Reshaping a nanobody against a bacterial HMA domain

The target is an HMA domain-containing protein from a Bacteroidales bacterium: MNTDRFIVANMKCNGCANIIKTELSRVDGISEIYIDLTKSEVIVNYASEKLTTNDIAKTLGNIGYPVVS

The starting binder is a nanobody: QVQLVESGGGSVQAGGSLRLSCAASGNTFRIRVMGWFRQAPGKEREGVAALITRDGSTYYADSVKGRFTVSLDNAKNTVYLQMNSLKPEDTALYYCAALNVVFLDKALDSELYDYWGQGTQVTVSA

Structure prediction before any mutation:
């Protein structure tokens, strides 16, 4: 079980946060999702045997919320 | 699929107390936040209180701080809302709601909750 923190672009409103919640909840291997809109922060707990940091970052970018780092 | 069932509503005079219960069933292992919301006739639904199940952190609307307390019985998957010093303006249909994602800065925003109960009526007489 791994935990990654991502700062993302474009997450400015409830609609944005709901999209991220919905799309990440569909990813096999993600167990917990934490979102802080004020900090533009997404924290993900996931199964390291199923997912990598890059898999999650790619998903965020594909849905319009690219990781800033 | 999570089912939420509220109970404990009723009529009480101003200054009185009520305790609401919300029993969760189904796939409850993914629930991370339990919240209470209310809606009076002709008004928008508003957040009342919320609890993060992992660490017990609580959040309250300013209008109920010091009067209402939210708590959780993990063994029963049941969240409670203790309502003290009730006022006529607390009259509303009270809903239990649940989330599988923690929004650290938006715990009382109804738009973000996925699962909802059918509500229990609270009526406070002057």
């Amino acid at each position: 079980m791994n935990t990654d923190r991502f700062i993302v672009a474009n997450m400015k409103c409830n609609g944005c946060a709901n999209i991220i919640k919905t799309e990440l909840s569909r990813v096999d291997g993600i167990s917990e999702i934490y979102i802080d809109l004020t900090k533009s922060e997404v924290i993900v707990n996931y199964a390291s045997e199923k997912l990598t940091t890059n898999d999650i970052a790619k998903t965020l970018g594909n849905i319009g919320y690219p990781v800033v780092s | 699929q999570v089912q939420l069932v509220e109970s404990g509503g009723g009529s009480v005079q101003a200054g009185g107390s009520l305790r609401l219960s919300c029993a969760a069933s189904g796939n409850t292992f993914r629930i991370r936040v339990m919240g209470w919301f209310r809606q009076a006739p002709g008004k928008e639904r508003e957040g009342v209180a919320a609890l993060i199940t992992r660490d017990g952190s609580t959040y309250y609307a300013d209008s109920v701080k010091g009067r209402f307390t939210v708590s959780l019985d993990n063994a029963k998957n049941t969240v409670y809302l203790q309502m003290n010093s009730l006022k006529p303006e607390d009259t509303a249909l009270y809903y239990c709601a649940a989330l599988n994602v923690v929004f650290l800065d938006k715990a009382l925003d109804s738009e973000l909750y996925d699962y909802w109960g059918q509500g229990t009526q609270v009526t406070v007489s002057a």

Residues are numbered sequentially along each chain, without antibody conventions. The site spans the target's strand from Ser31 to Asp36 and nearby helical residues, including Asn14, Lys21, Leu37 and Thr38. The binder meets it mainly through CDR3. Every structure and outcome here is computed, and none is measured. Each candidate is made from, and compared with, the best design so far, called the baseline.

Problem: Explain what Leu99→Glu/Ser110→Pro, in CDR3, does to binding.

Solution: It enhances predicted binding, and this candidate becomes the baseline. Leu99 only grazes the target's Lys21, whereas Glu99 forms a salt bridge with it. Position 110 makes no lasting contact either way, though proline may stiffen the loop. Either substitution could contribute.

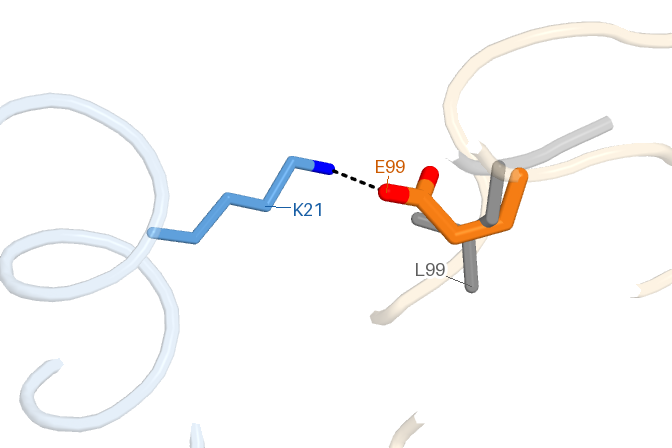
Leu99→Glu beside Lys21, with the old side chain gray, the new one orange and the target blue. In every panel, a dashed line is a polar contact in that particular model; some don't hold up in repeat predictions, and the text doesn't count them.

Problem: A colleague thinks Arg32→His/Asp105→His binds more poorly than the baseline. Is that true?

Solution: Yes, predicted binding is far weaker, with no reliable placement on the target. Arg32, in CDR1, forms a salt bridge with the target's Glu32, which a shorter, mostly neutral histidine is unlikely to keep. Asp105, in CDR3, hydrogen-bonds to the target's Thr38 side chain and the backbone of Leu37 and Thr38. Either loss could matter.

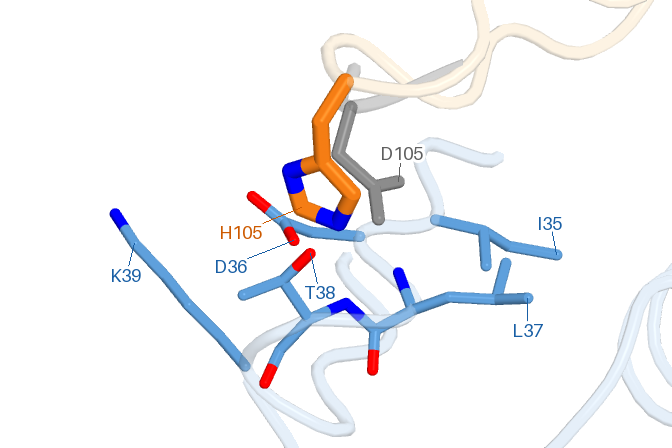
Asp105→His laid onto the baseline's pose, near target Asp36, Leu37 and Thr38.

Problem: How does Asp105→Trp/Leu112→His alter recognition of the target?

Solution: Modelled recognition worsens greatly, leaving the binding position uncertain. Tryptophan removes a charge lying close to the target's Asp36, but cannot accept hydrogen bonds as Asp105 does. Histidine also replaces CDR3's Leu112, which rests against the target's Asn14, so the cause is unresolved.

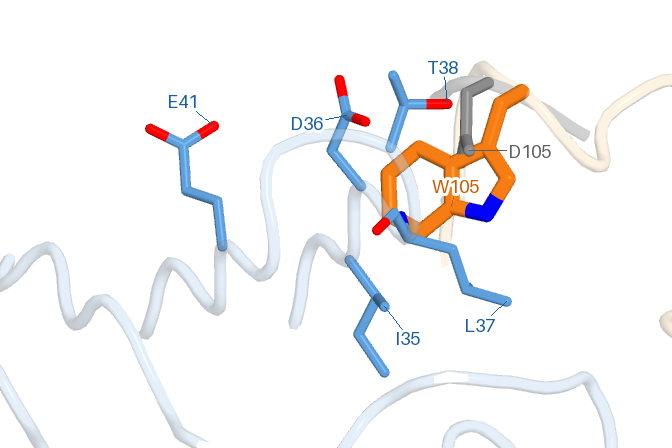
Asp105→Trp overlaid on the baseline's pose, beside target Asp36, Leu37 and Thr38.

Problem: If we make Val102→Leu/Phe103→Tyr in CDR3, do we lose affinity?

Solution: Yes, predicted affinity falls sharply, and no trustworthy complex emerges. Val102 pairs its backbone with the target's Ile33 and Ile35 and leans on Tyr34, while Phe103 nestles against Ala17, Lys21 and Ile35. Leucine may suit strand pairing less well than valine, or tyrosine's hydroxyl may fit this largely nonpolar patch badly.

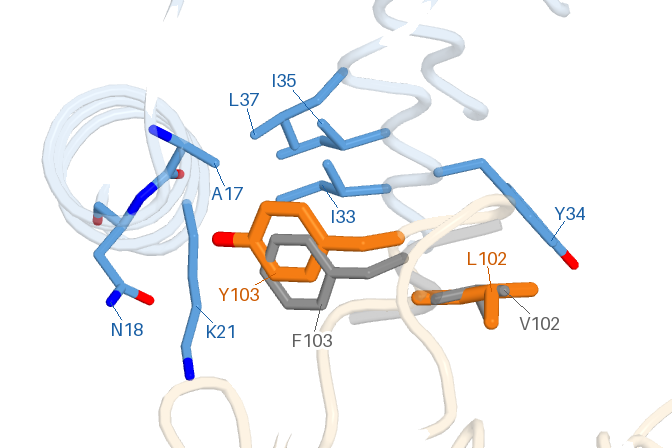
Val102→Leu/Phe103→Tyr laid onto the baseline's pose, near target Ala17, Lys21 and Ile33 to Ile35.

Problem: Does the Leu112→Thr variant bind more tightly than the baseline?

Solution: No, computed binding is much weaker, without a dependable pose. A smaller, polar residue replaces the leucine that lies against the target's Asn14. The loop as it stands may rely on that support.

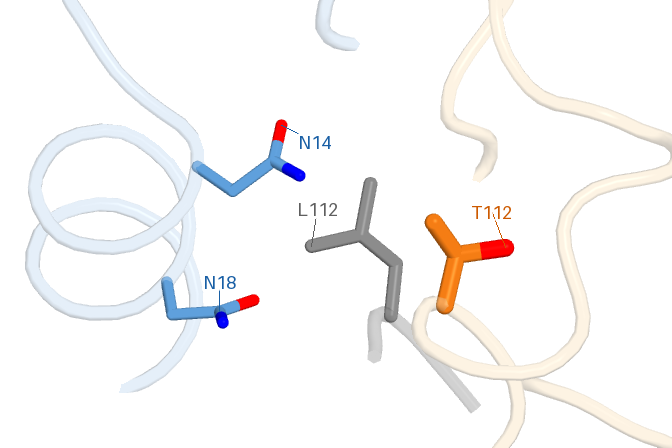
Leu112→Thr near the target's Asn14 and Asn18.

Problem: Explain what Ala107→Pro, in CDR3, does to binding.

Solution: It strengthens predicted binding, giving a new baseline. Neither residue touches the target consistently, so contacts do not explain the gain. Proline restricts the backbone and may hold the loop in a useful shape.

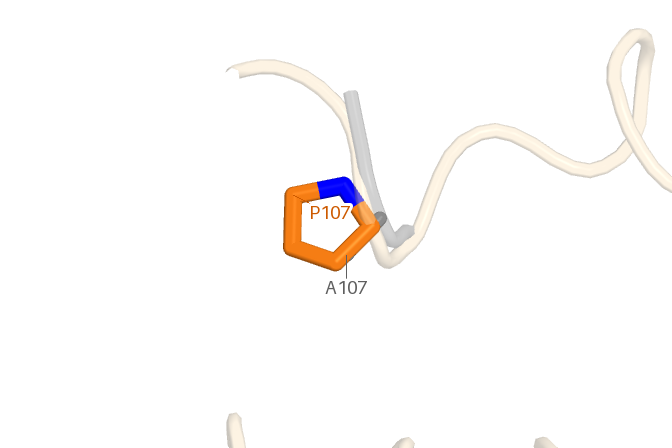
Ala107→Pro, with no target residue close enough to draw.

Problem: Is my colleague right that Phe29→Ser/Glu99→Ala binds more poorly than the baseline?

Solution: Yes, it is predicted to bind less well. Alanine gives up Glu99's packing and salt bridge with the target's Lys21, and the binder's Asp105 stops resting against Thr38. Position 29, in CDR1, has no regular contact before or after. The lost charge pair is the likelier cause, though it is not isolated.

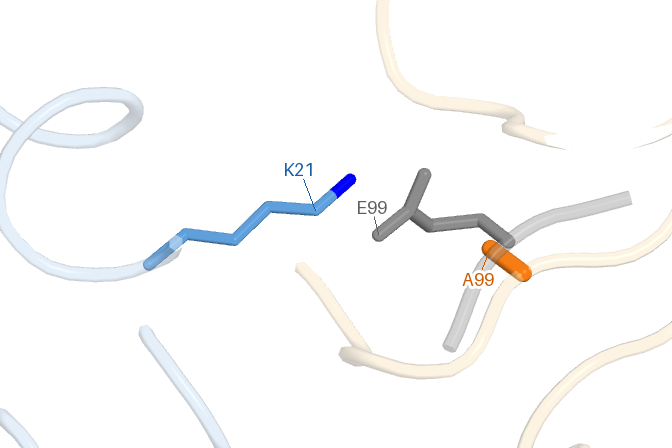
Glu99→Ala beside the target's Lys21.

Problem: How does Arg54→Glu/Leu104→Tyr alter recognition?

Solution: Predicted recognition deteriorates severely, with no credible docking position. Arg54, in CDR2, forms a salt bridge with the target's Glu32, which glutamate would be expected to repel. CDR3's Leu104 lies against the target's Tyr34 and Asp36 and pairs its backbone with Ile35, an arrangement a bulky ring might also disturb.

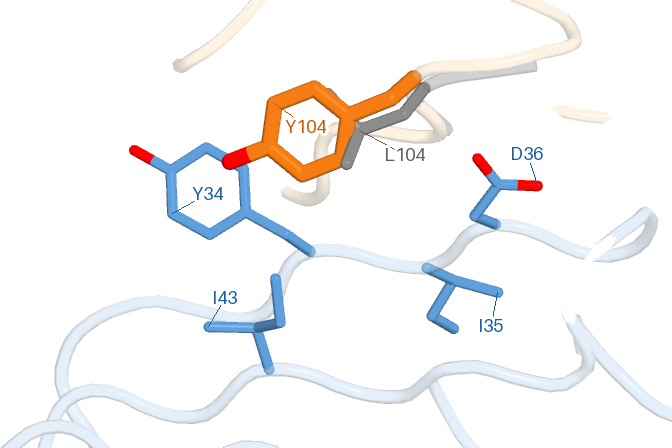
Leu104→Tyr overlaid on the baseline's pose, near target Tyr34, Ile35 and Asp36.

Problem: If we make Lys106→Gln in CDR3, do we lose affinity?

Solution: Yes, modelled affinity falls. Both residues hydrogen-bond to the target's Asn14, but only lysine also lies along Leu37. Losing that contact from lysine's long hydrocarbon stem plausibly accounts for the drop.

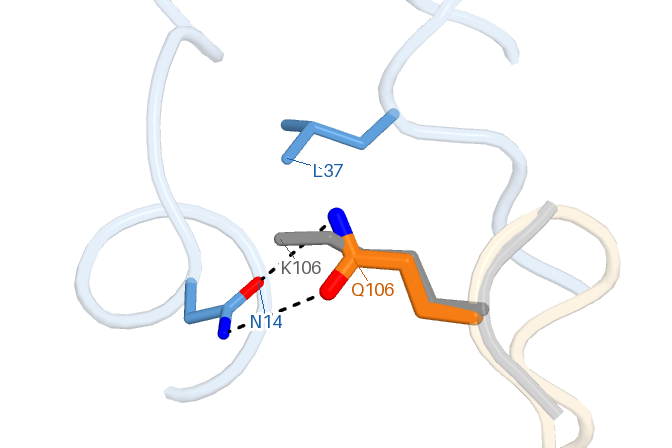
Lys106→Gln near the target's Asn14 and Leu37.

Problem: Does Arg54→Lys/Asp109→Pro bind more tightly than the baseline?

Solution: No, predicted binding is far weaker, and the pose is unreliable. Lysine keeps the charge facing the target's Glu32 but lacks arginine's broad hydrogen-bonding tip. In CDR3, proline removes Asp109's hydrogen bond to the target's Asn14 and constrains the backbone. The effects cannot be separated.

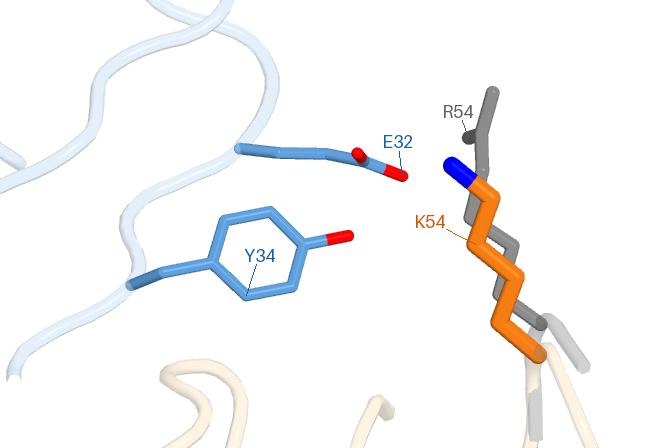
Arg54→Lys near the target's Glu32 and Tyr34.

Problem: Explain what Val102→Ala/Phe103→Tyr does to binding.

Solution: It badly impairs computed binding, with no convincing complex. Alanine offers less surface than valine to the target's Tyr34. Tyr103 has now fared poorly beside both a larger and a smaller neighbour, which casts suspicion on its hydroxyl, although position 102 may simply need valine.

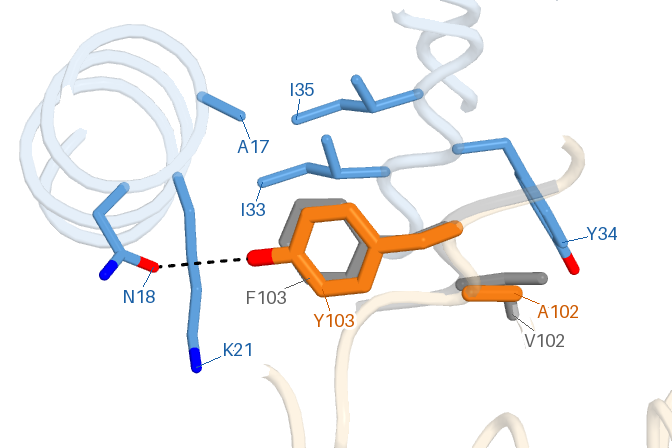
Val102→Ala/Phe103→Tyr near the target's Ala17, Lys21 and Ile33 to Ile35.

Problem: My colleague expects Asp109→Gly/Leu112→Thr to bind more poorly than the baseline. Do you agree?

Solution: No, it is predicted to bind more strongly, and becomes the baseline. Contacts do not explain this. Both positions let go of the target's Asn14, and Thr112 merely brushes Lys21. The binder's Asp105 also loses its hydrogen bonds to Thr38, and Glu99 its packing on Lys21. Since Thr112 alone fared badly earlier, flexible Gly109 or the intervening Pro107 may let the loop accommodate it.

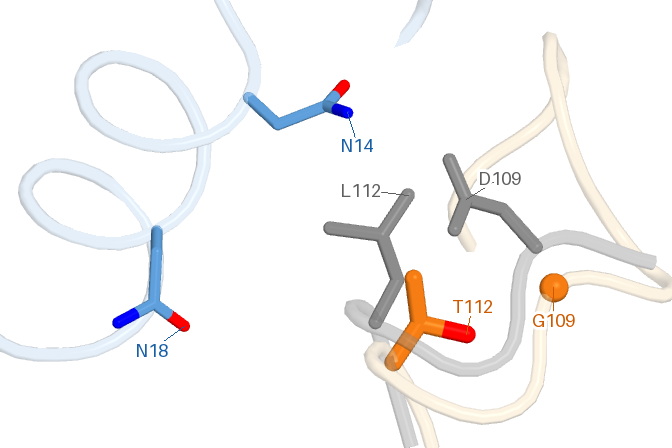
Asp109→Gly/Leu112→Thr near the target's Asn14 and Asn18.

Problem: How does Leu104→Glu/Asp105→Tyr alter recognition?

Solution: Modelled recognition is much worse, and the binder's placement is doubtful. Glutamate puts a negative charge where leucine meets the target's Tyr34 and acidic Asp36. Tyrosine replaces the compact Asp105, which still hydrogen-bonds to the target's Leu37 backbone. Repulsion, crowding or both may be responsible.

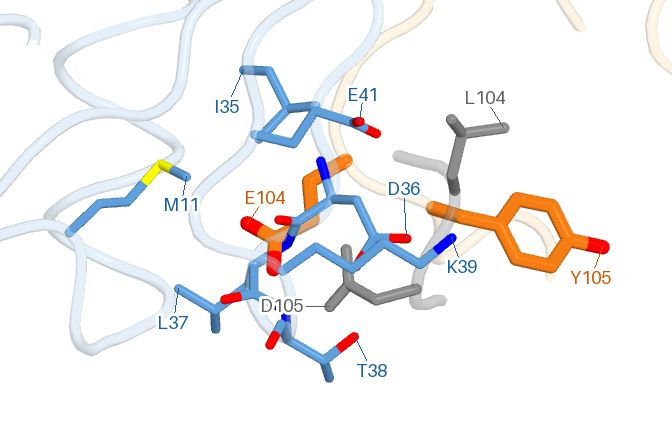
Leu104→Glu/Asp105→Tyr laid onto the baseline's pose, near target Ile35 to Thr38.

Problem: If we make Lys106→Gln on the present baseline, do we lose affinity?

Solution: No, predicted affinity is about the same, and the baseline stands. Glutamine keeps the hydrogen bond to the target's Asn14, and the binder's Glu111 gains one there. Lys106 no longer lies along the target's Leu37 in this baseline, so replacing it presumably costs less than before.

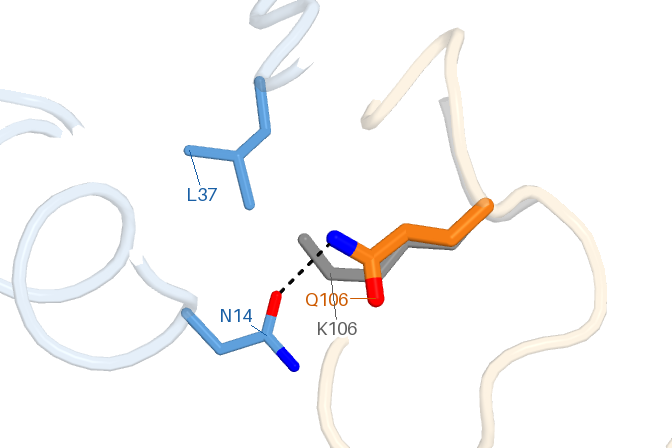
Lys106→Gln beside the target's Asn14 and Leu37.

Problem: Does Lys106→Gln/Gly109→Asn bind more tightly than the baseline?

Solution: Yes, predicted binding is tighter, and both substitutions are kept. Gln106 maintains the hydrogen bond to the target's Asn14, which Asn109 only just reaches. Because Gln106 alone changes little, the gain points to Asn109, at least in this pairing, perhaps through loop shape more than contact.

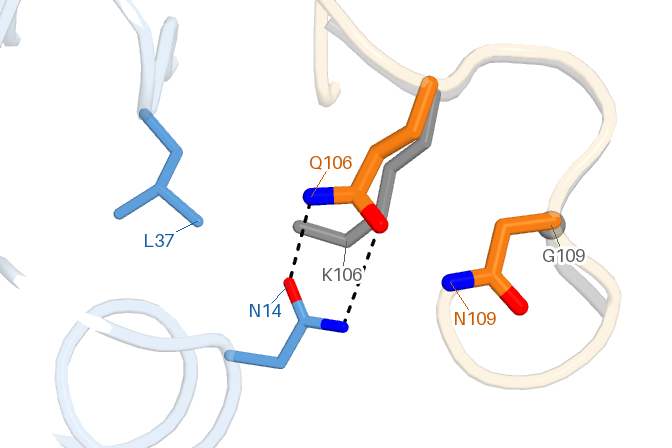
Lys106→Gln/Gly109→Asn near the target's Asn14 and Leu37.

Problem: Explain what Ile52→Val/Glu99→Lys does to binding.

Solution: It greatly weakens predicted binding. Lys99 loses the salt bridge with the target's Lys21 and would be expected to repel it, while Val52, in CDR2, loses a faint touch on Tyr34. New hydrogen bonds, from the binder's Arg32 to the Ser31 backbone and from its Thr112 backbone to Lys21, do not compensate. Charge reversal is the more plausible cause.

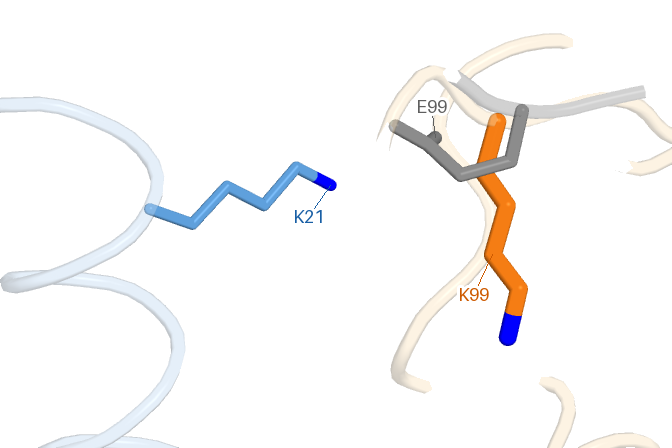
Glu99→Lys beside the target's Lys21.

The best design carries Leu99→Glu/Lys106→Gln/Ala107→Pro/Asp109→Asn/Ser110→Pro/Leu112→Thr. It has a confidently modelled interface and is predicted to bind far better than the starting nanobody: QVQLVESGGGSVQAGGSLRLSCAASGNTFRIRVMGWFRQAPGKEREGVAALITRDGSTYYADSVKGRFTVSLDNAKNTVYLQMNSLKPEDTALYYCAAENVVFLDQPLNPETYDYWGQGTQVTVSA

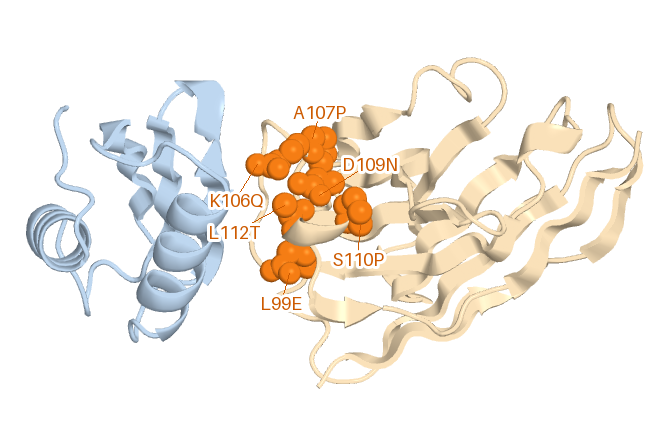
The final complex, with the target pale blue, the binder pale orange and side chains changed from the start as orange spheres.

What does this target want? The predictions favor a CDR3 that pairs its backbone with the target's Ile33 and Ile35 through Val102 and Leu104, with nonpolar Val101 and Phe103 covering the neighbouring surface. Around this core they favor complementary charges: the binder's Arg32 and Arg54 against Glu32, and its Glu99 and Asp114 against Lys21. Compact Asp105 holds the target's Leu37 backbone despite nearby Asp36, and a polar side chain at 106 reaches Asn14.

The predictions argue against charge reversals, rings at 105 and alterations to binder residues 102 to 104, although these were all tried in pairs. They favor proline at 107, probably for loop shape, while the best choices at 106, 109 and 112 appear to depend on the rest of the loop.